A lone arginine stood out in this binding site on a Rhizobium DUF3572 family protein: it was the only positively charged side chain on a mostly helical patch of acidic, polar and hydrophobic residues. The binder was an antibody Fv. Every structure and binding effect below, however plausible, was predicted rather than measured.

Target: MKNRDIPPGAEETAVAVLGWLANEPDMLSRFLALSGVQPGQLREAVNDPGFLAGMLEFLMQHEPTLMAFCAATETKPETVVSAHQQYVRPSLDSGEY

Starting Fv: VH: EVQLVQSGAEVKKPGESLKISCKGSGYNFDDHLIGWVRQMPGKGLEWMGIIFPALSSTRYSPSFQGQVTISADKSITTAYLQWSSLKASDTAMYYCARLTTQPKTIFIDLWGQGTLVTVSS VL: DIVMTQTPLSSPVTLGQPASISCRSSQSLVDNYGNTFLSWLQQRPGQPPRLLIYEASNRASGVPDRFSGSGAGTDFTLKISRVEAEDVGVYYCMQTLESPYTFGGGTKVEIK

H: and L: mark the binder's heavy and light chains, each numbered sequentially, and unprefixed residues belong to the target. Each mutant was built from and compared with the working design, meaning the best one so far.

## Mutant 1

With H:D31F and H:S57T, the binder was predicted to bind far less avidly. H:Asp31 had rested against Gln38 and hydrogen-bonded to the Gly40 backbone, while H:Ser57 had bonded to the Ala22 backbone. Phenylalanine's side chain cannot replace aspartate's bond, but the mutant had no reliable pose to test that explanation.

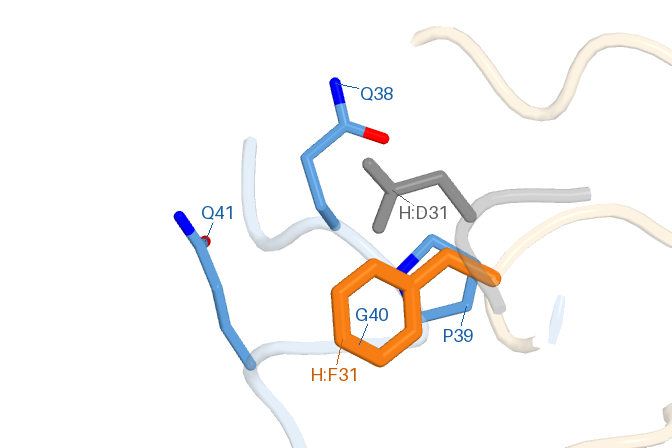
H:D31F laid onto the earlier pose, with the old side chain gray, the new one orange and target residues Gln38 to Gln41 blue. Throughout, dashed lines are the polar contacts of just the one model drawn; the description keeps to bonds found in a majority of the models.

## Mutant 2

Here was the deal with H:L33W plus H:S57L: predicted binding was far worse. H:Leu33 had sat against Pro25 and Ser29, where tryptophan may have been too bulky, and leucine removed the hydrogen-bonding hydroxyl of H:Ser57. The new contacts were too uncertain to read.

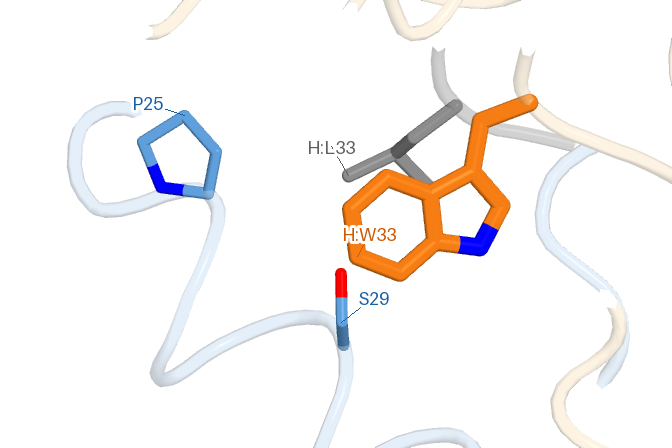
H:L33W beside Pro25 and Ser29.

## Mutant 3

According to the structural model, H:S57G with L:F37V sharply decreased binding. Glycine removed the side chain that had bonded to Ala22, and valine replaced a ring that had only grazed Arg30. No dependable pose emerged, and either loss could have mattered.

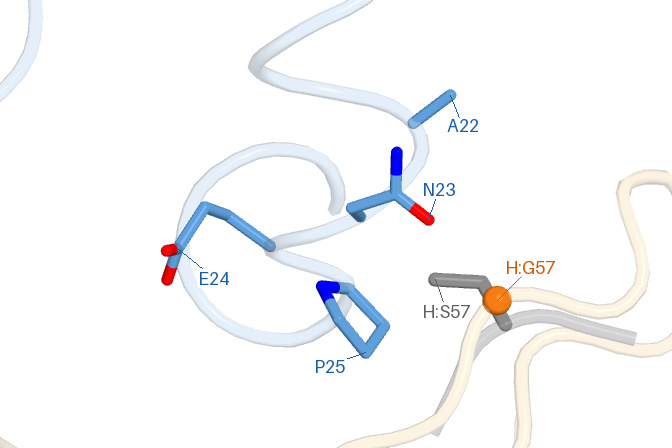
H:S57G beside Ala22 to Pro25.

## Mutant 4

With H:I50A and H:S57T in place, the binder plausibly bound far worse, going by the prediction. H:Ile50 had packed against Pro25, which alanine might not reach. Threonine kept the hydroxyl of H:Ser57 but added a methyl near Ala22. The complex was too uncertain to show either effect.

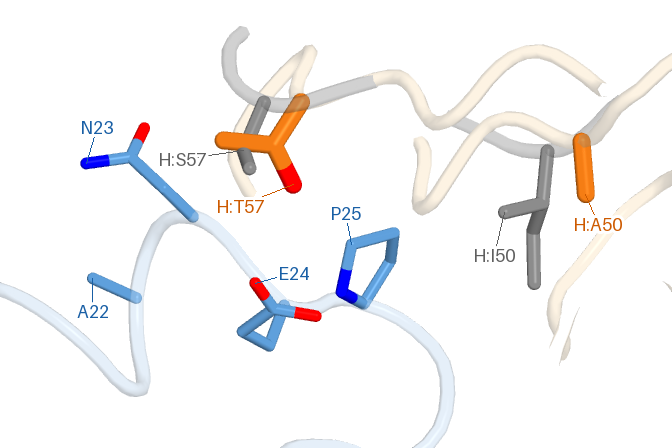
H:S57T and H:I50A near Ala22 to Pro25.

## Mutant 5

With H:L33K and H:R59K, the Fv was expected to bind far less avidly. H:Arg59 had formed salt bridges with Glu24 and Asp26 and, like H:Leu33, leaned on Pro25. One lysine gave up arginine's forked head, and the other brought charge to a nonpolar contact. Both were possible costs, though no trustworthy pose resulted.

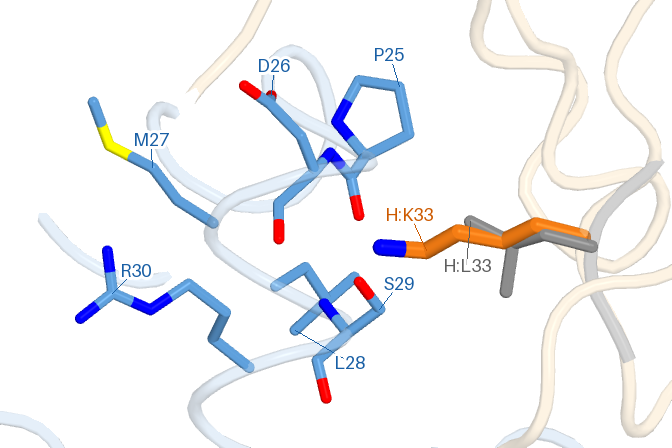
H:L33K laid onto the earlier pose, beside Pro25 to Arg30.

## Mutant 6

The story with H:L33D plus H:T58I was far worse predicted binding. Aspartate probably suited the Pro25 ring poorly, since burying a charge is costly. H:Thr58 had merely brushed Asn23 and Pro25, making it the weaker suspect, but the mutant could not be placed reliably.

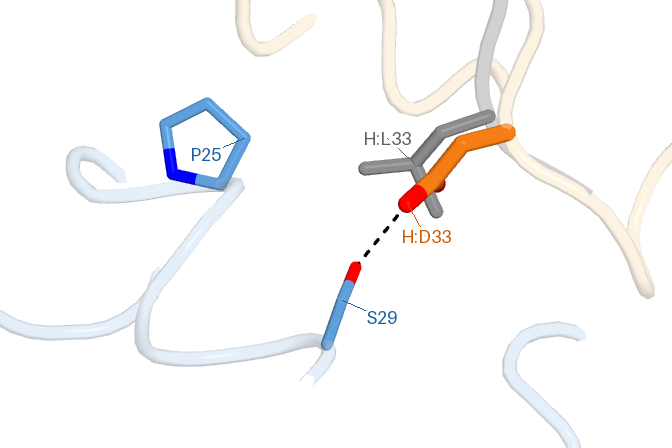
H:L33D beside Pro25 and Ser29.

## Mutant 7

In the model, L:N32I with L:Y101V greatly decreased binding. L:Asn32 had hydrogen-bonded to the Gln61 backbone, which an isoleucine side chain cannot do, and L:Tyr101 had lightly touched Asp26. No convincing pose emerged, and the starting Fv remained the working design.

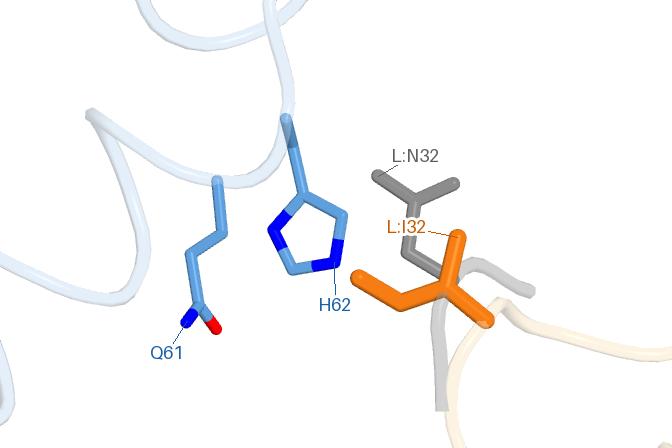
L:N32I beside Gln61 and His62.

## Mutant 8

With H:I106V and L:L97D in place, the binder was predicted to bind better. L:Asp97 kept leucine's backbone hydrogen bond to Arg30 and added a salt bridge to it. H:Val106 still packed against Ser29 but gave up isoleucine's Arg30 contact. Elsewhere, H:Leu55 gained packing with Leu42, and L:Tyr101 with Asp26. Pairing the lone arginine with an acid seemed the likeliest benefit, though it was not isolated. Both mutations entered the working design.

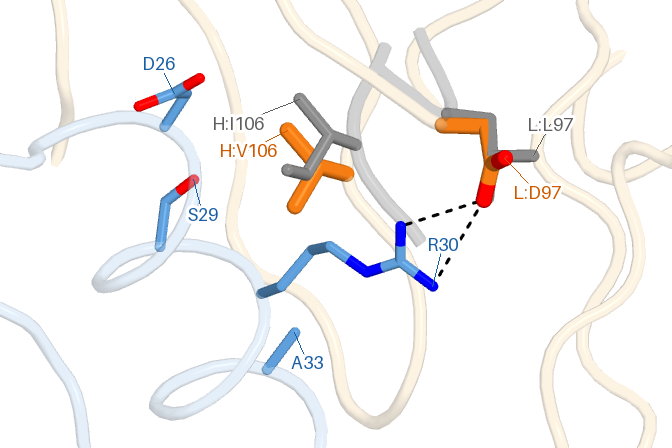
H:I106V and L:L97D with Asp26, Ser29, Arg30 and Ala33.

## Mutant 9

With H:V106Y and L:N35F, the modelled binder held on far less avidly. H:Tyr106 packed against Arg30 instead of Ser29, and L:Phe35 firmed up a faint Leu34 contact. However, the backbone bond between H:Asp30 and Gly40 vanished, as did packing of H:Asp31 with Gln38 and L:Ser99 with Asp26. The added bulk may have shifted the Fv.

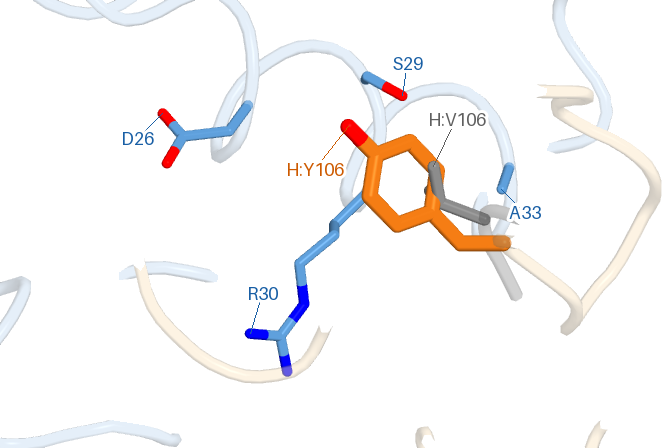
H:V106Y with Asp26, Ser29, Arg30 and Ala33.

## Mutant 10

So, the deal with L:D97L plus L:S99I: computed binding was worse. Restoring leucine kept the backbone bond to Arg30 but removed the salt bridge. L:Ile99 touched Asp26 without serine's hydrogen bond, and L:Tyr101 lost its packing there. This suggested that these charged residues preferred polar partners.

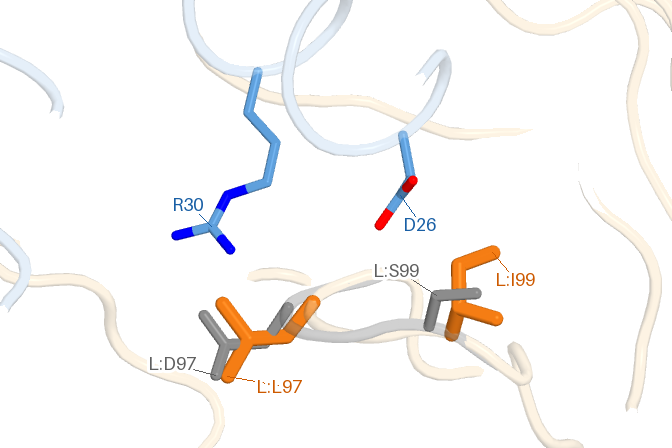
L:S99I and L:D97L beside Asp26 and Arg30.

## Mutant 11

According to the model, H:L55F with H:Q102D decreased binding. H:Leu55 had contacted Ala22 and Leu42, whereas phenylalanine reached Leu28, Pro39 and Leu42. H:Asp102, like glutamine, only skimmed Ala33. The ring may have displaced the neighbouring loop, since H:Asp30 lost its Gly40 bond and H:Asp31 its Gln38 packing.

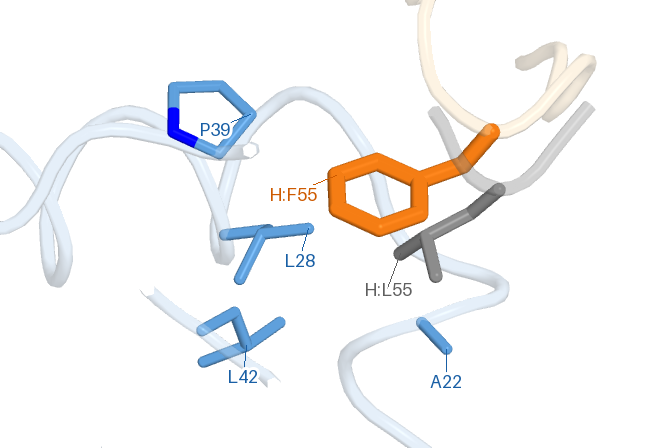
H:L55F among Ala22, Leu28, Pro39 and Leu42.

## Mutant 12

With H:D31L and H:I50L in place, the expectation was far worse binding. H:Leu31 lacked the polar group that had bonded to Gly40, and H:Leu50 moved the branch point of a side chain that had fitted against Pro25. Without a credible pose, the cause stayed open.

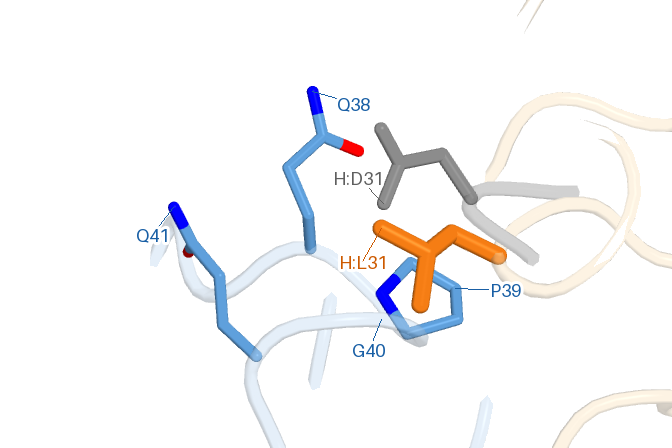
H:D31L laid onto the earlier pose, beside Gln38 to Gln41.

## Mutant 13

With H:F52L and H:P103G, the binder was predicted to bind more avidly. H:Phe52 had contacted Pro25, Leu28, Leu32 and Pro39, and leucine retained only Pro39. H:Gly103 grazed Ala33, where proline had made no steady contact. H:Ser57 gained packing with Pro25, while H:Leu55 lost Leu42. These contacts did not explain the gain, though glycine may have let its loop relax. Both mutations were carried forward.

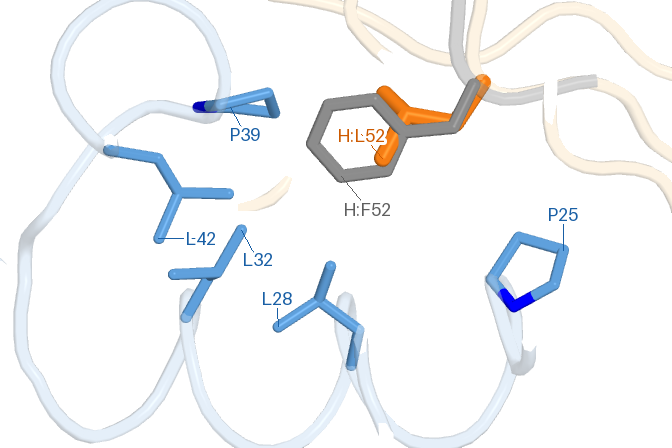
H:F52L among Pro25, Leu28, Leu32, Pro39 and Leu42.

## Mutant 14

The upshot of H:H32V plus H:A54V was better predicted binding. H:Val54 packed against Pro39, which alanine had scarcely reached, while H:Val32 stayed as marginal to that proline as histidine had been. Extra nonpolar contact with the ring was a reasonable explanation, although neither mutation was tested alone. Both joined the working design.

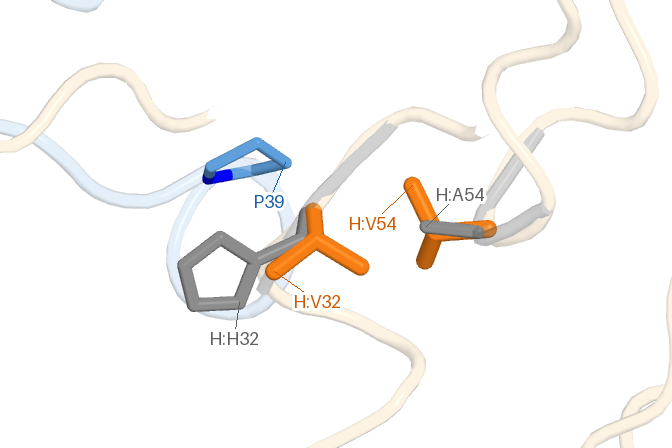
H:A54V and H:H32V around Pro39.

## Mutant 15

In the structural model, H:T101L with L:T96Q left binding about the same. H:Thr101 had touched Ser29 and Ala33; leucine reached Leu32, Ala33 and Pro39, and its backbone bonded to Gln38. L:Gln96 remained peripheral to Arg30, which gained a salt bridge from L:Asp31. Lost packing by H:Ile50, H:Ser57 and L:Ser99 against Pro25, Asn23 and Asp26, respectively, perhaps offset those gains. Neither mutation was kept.

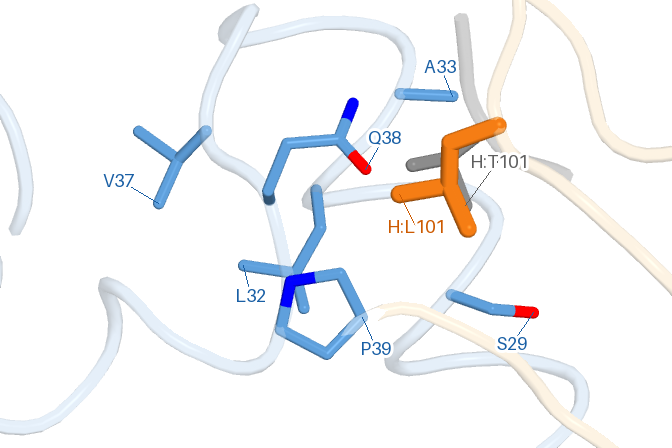
H:T101L with Ser29, Leu32, Ala33 and Val37 to Pro39.

## Mutant 16

With H:D31E and L:D97E in place, the prediction was far worse binding. H:Glu31 still touched Gln38 but lost aspartate's bond to the Gly40 backbone. L:Glu97 kept both Arg30 interactions and added a hydrogen bond to His62, and packing grew elsewhere. The missing Gly40 bond was therefore the visible suspect, though unproven: an extra methylene can preserve charge yet spoil geometry.

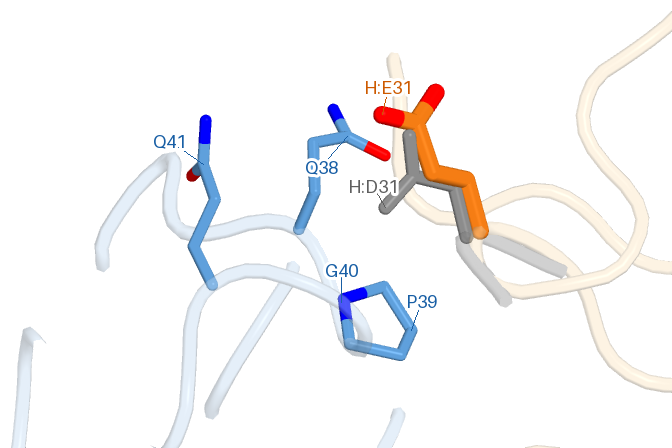
H:D31E beside Gln38 to Gln41.

## What the predictions favored

Mutant 14 was the best overall, with far better predicted binding than the start and a confidently modelled interface. It carried H:H32V, H:F52L, H:A54V, H:P103G, H:I106V and L:L97D.

Final Fv: VH: EVQLVQSGAEVKKPGESLKISCKGSGYNFDDVLIGWVRQMPGKGLEWMGIILPVLSSTRYSPSFQGQVTISADKSITTAYLQWSSLKASDTAMYYCARLTTQGKTVFIDLWGQGTLVTVSS VL: DIVMTQTPLSSPVTLGQPASISCRSSQSLVDNYGNTFLSWLQQRPGQPPRLLIYEASNRASGVPDRFSGSGAGTDFTLKISRVEAEDVGVYYCMQTDESPYTFGGGTKVEIK

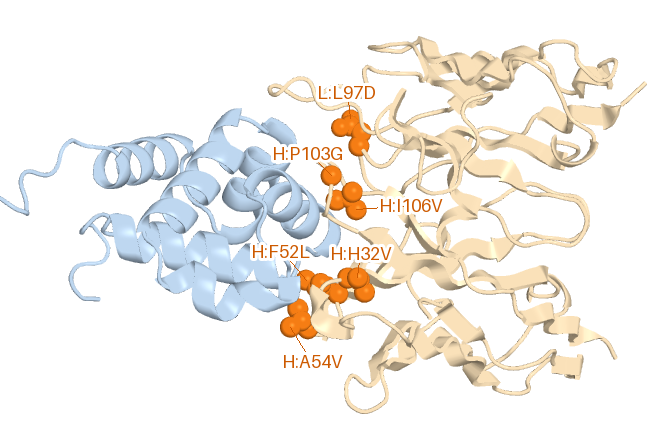
The whole final complex, with the target pale blue, the binder pale orange and side chains that differ from the start as orange spheres.

Because mutations came in pairs, single-position preferences remained inferences. The predictions favored complementary charges: L:Asp97 against Arg30, and H:Arg59 against Glu24 and Asp26, with polar L:Ser99 nearby. They favored short polar side chains where the target offered its backbone, namely H:Asp31 at Gly40, H:Ser57 at Ala22 and L:Asn32 at Gln61. For packing, they favored moderate aliphatic residues: H:Leu33 and H:Ile50 on Pro25, H:Leu52 and H:Val54 on Pro39, H:Leu55 on Ala22 and Leu42, and H:Val106 on Ser29.

They argued against replacing those backbone-binding residues, putting charge or a large ring in place of H:Leu33, and swapping H:Leu55 or H:Val106 for aromatics. Extra local packing was a poor trade in the models whenever the heavy chain's hold on Gln38 and Gly40 loosened with it.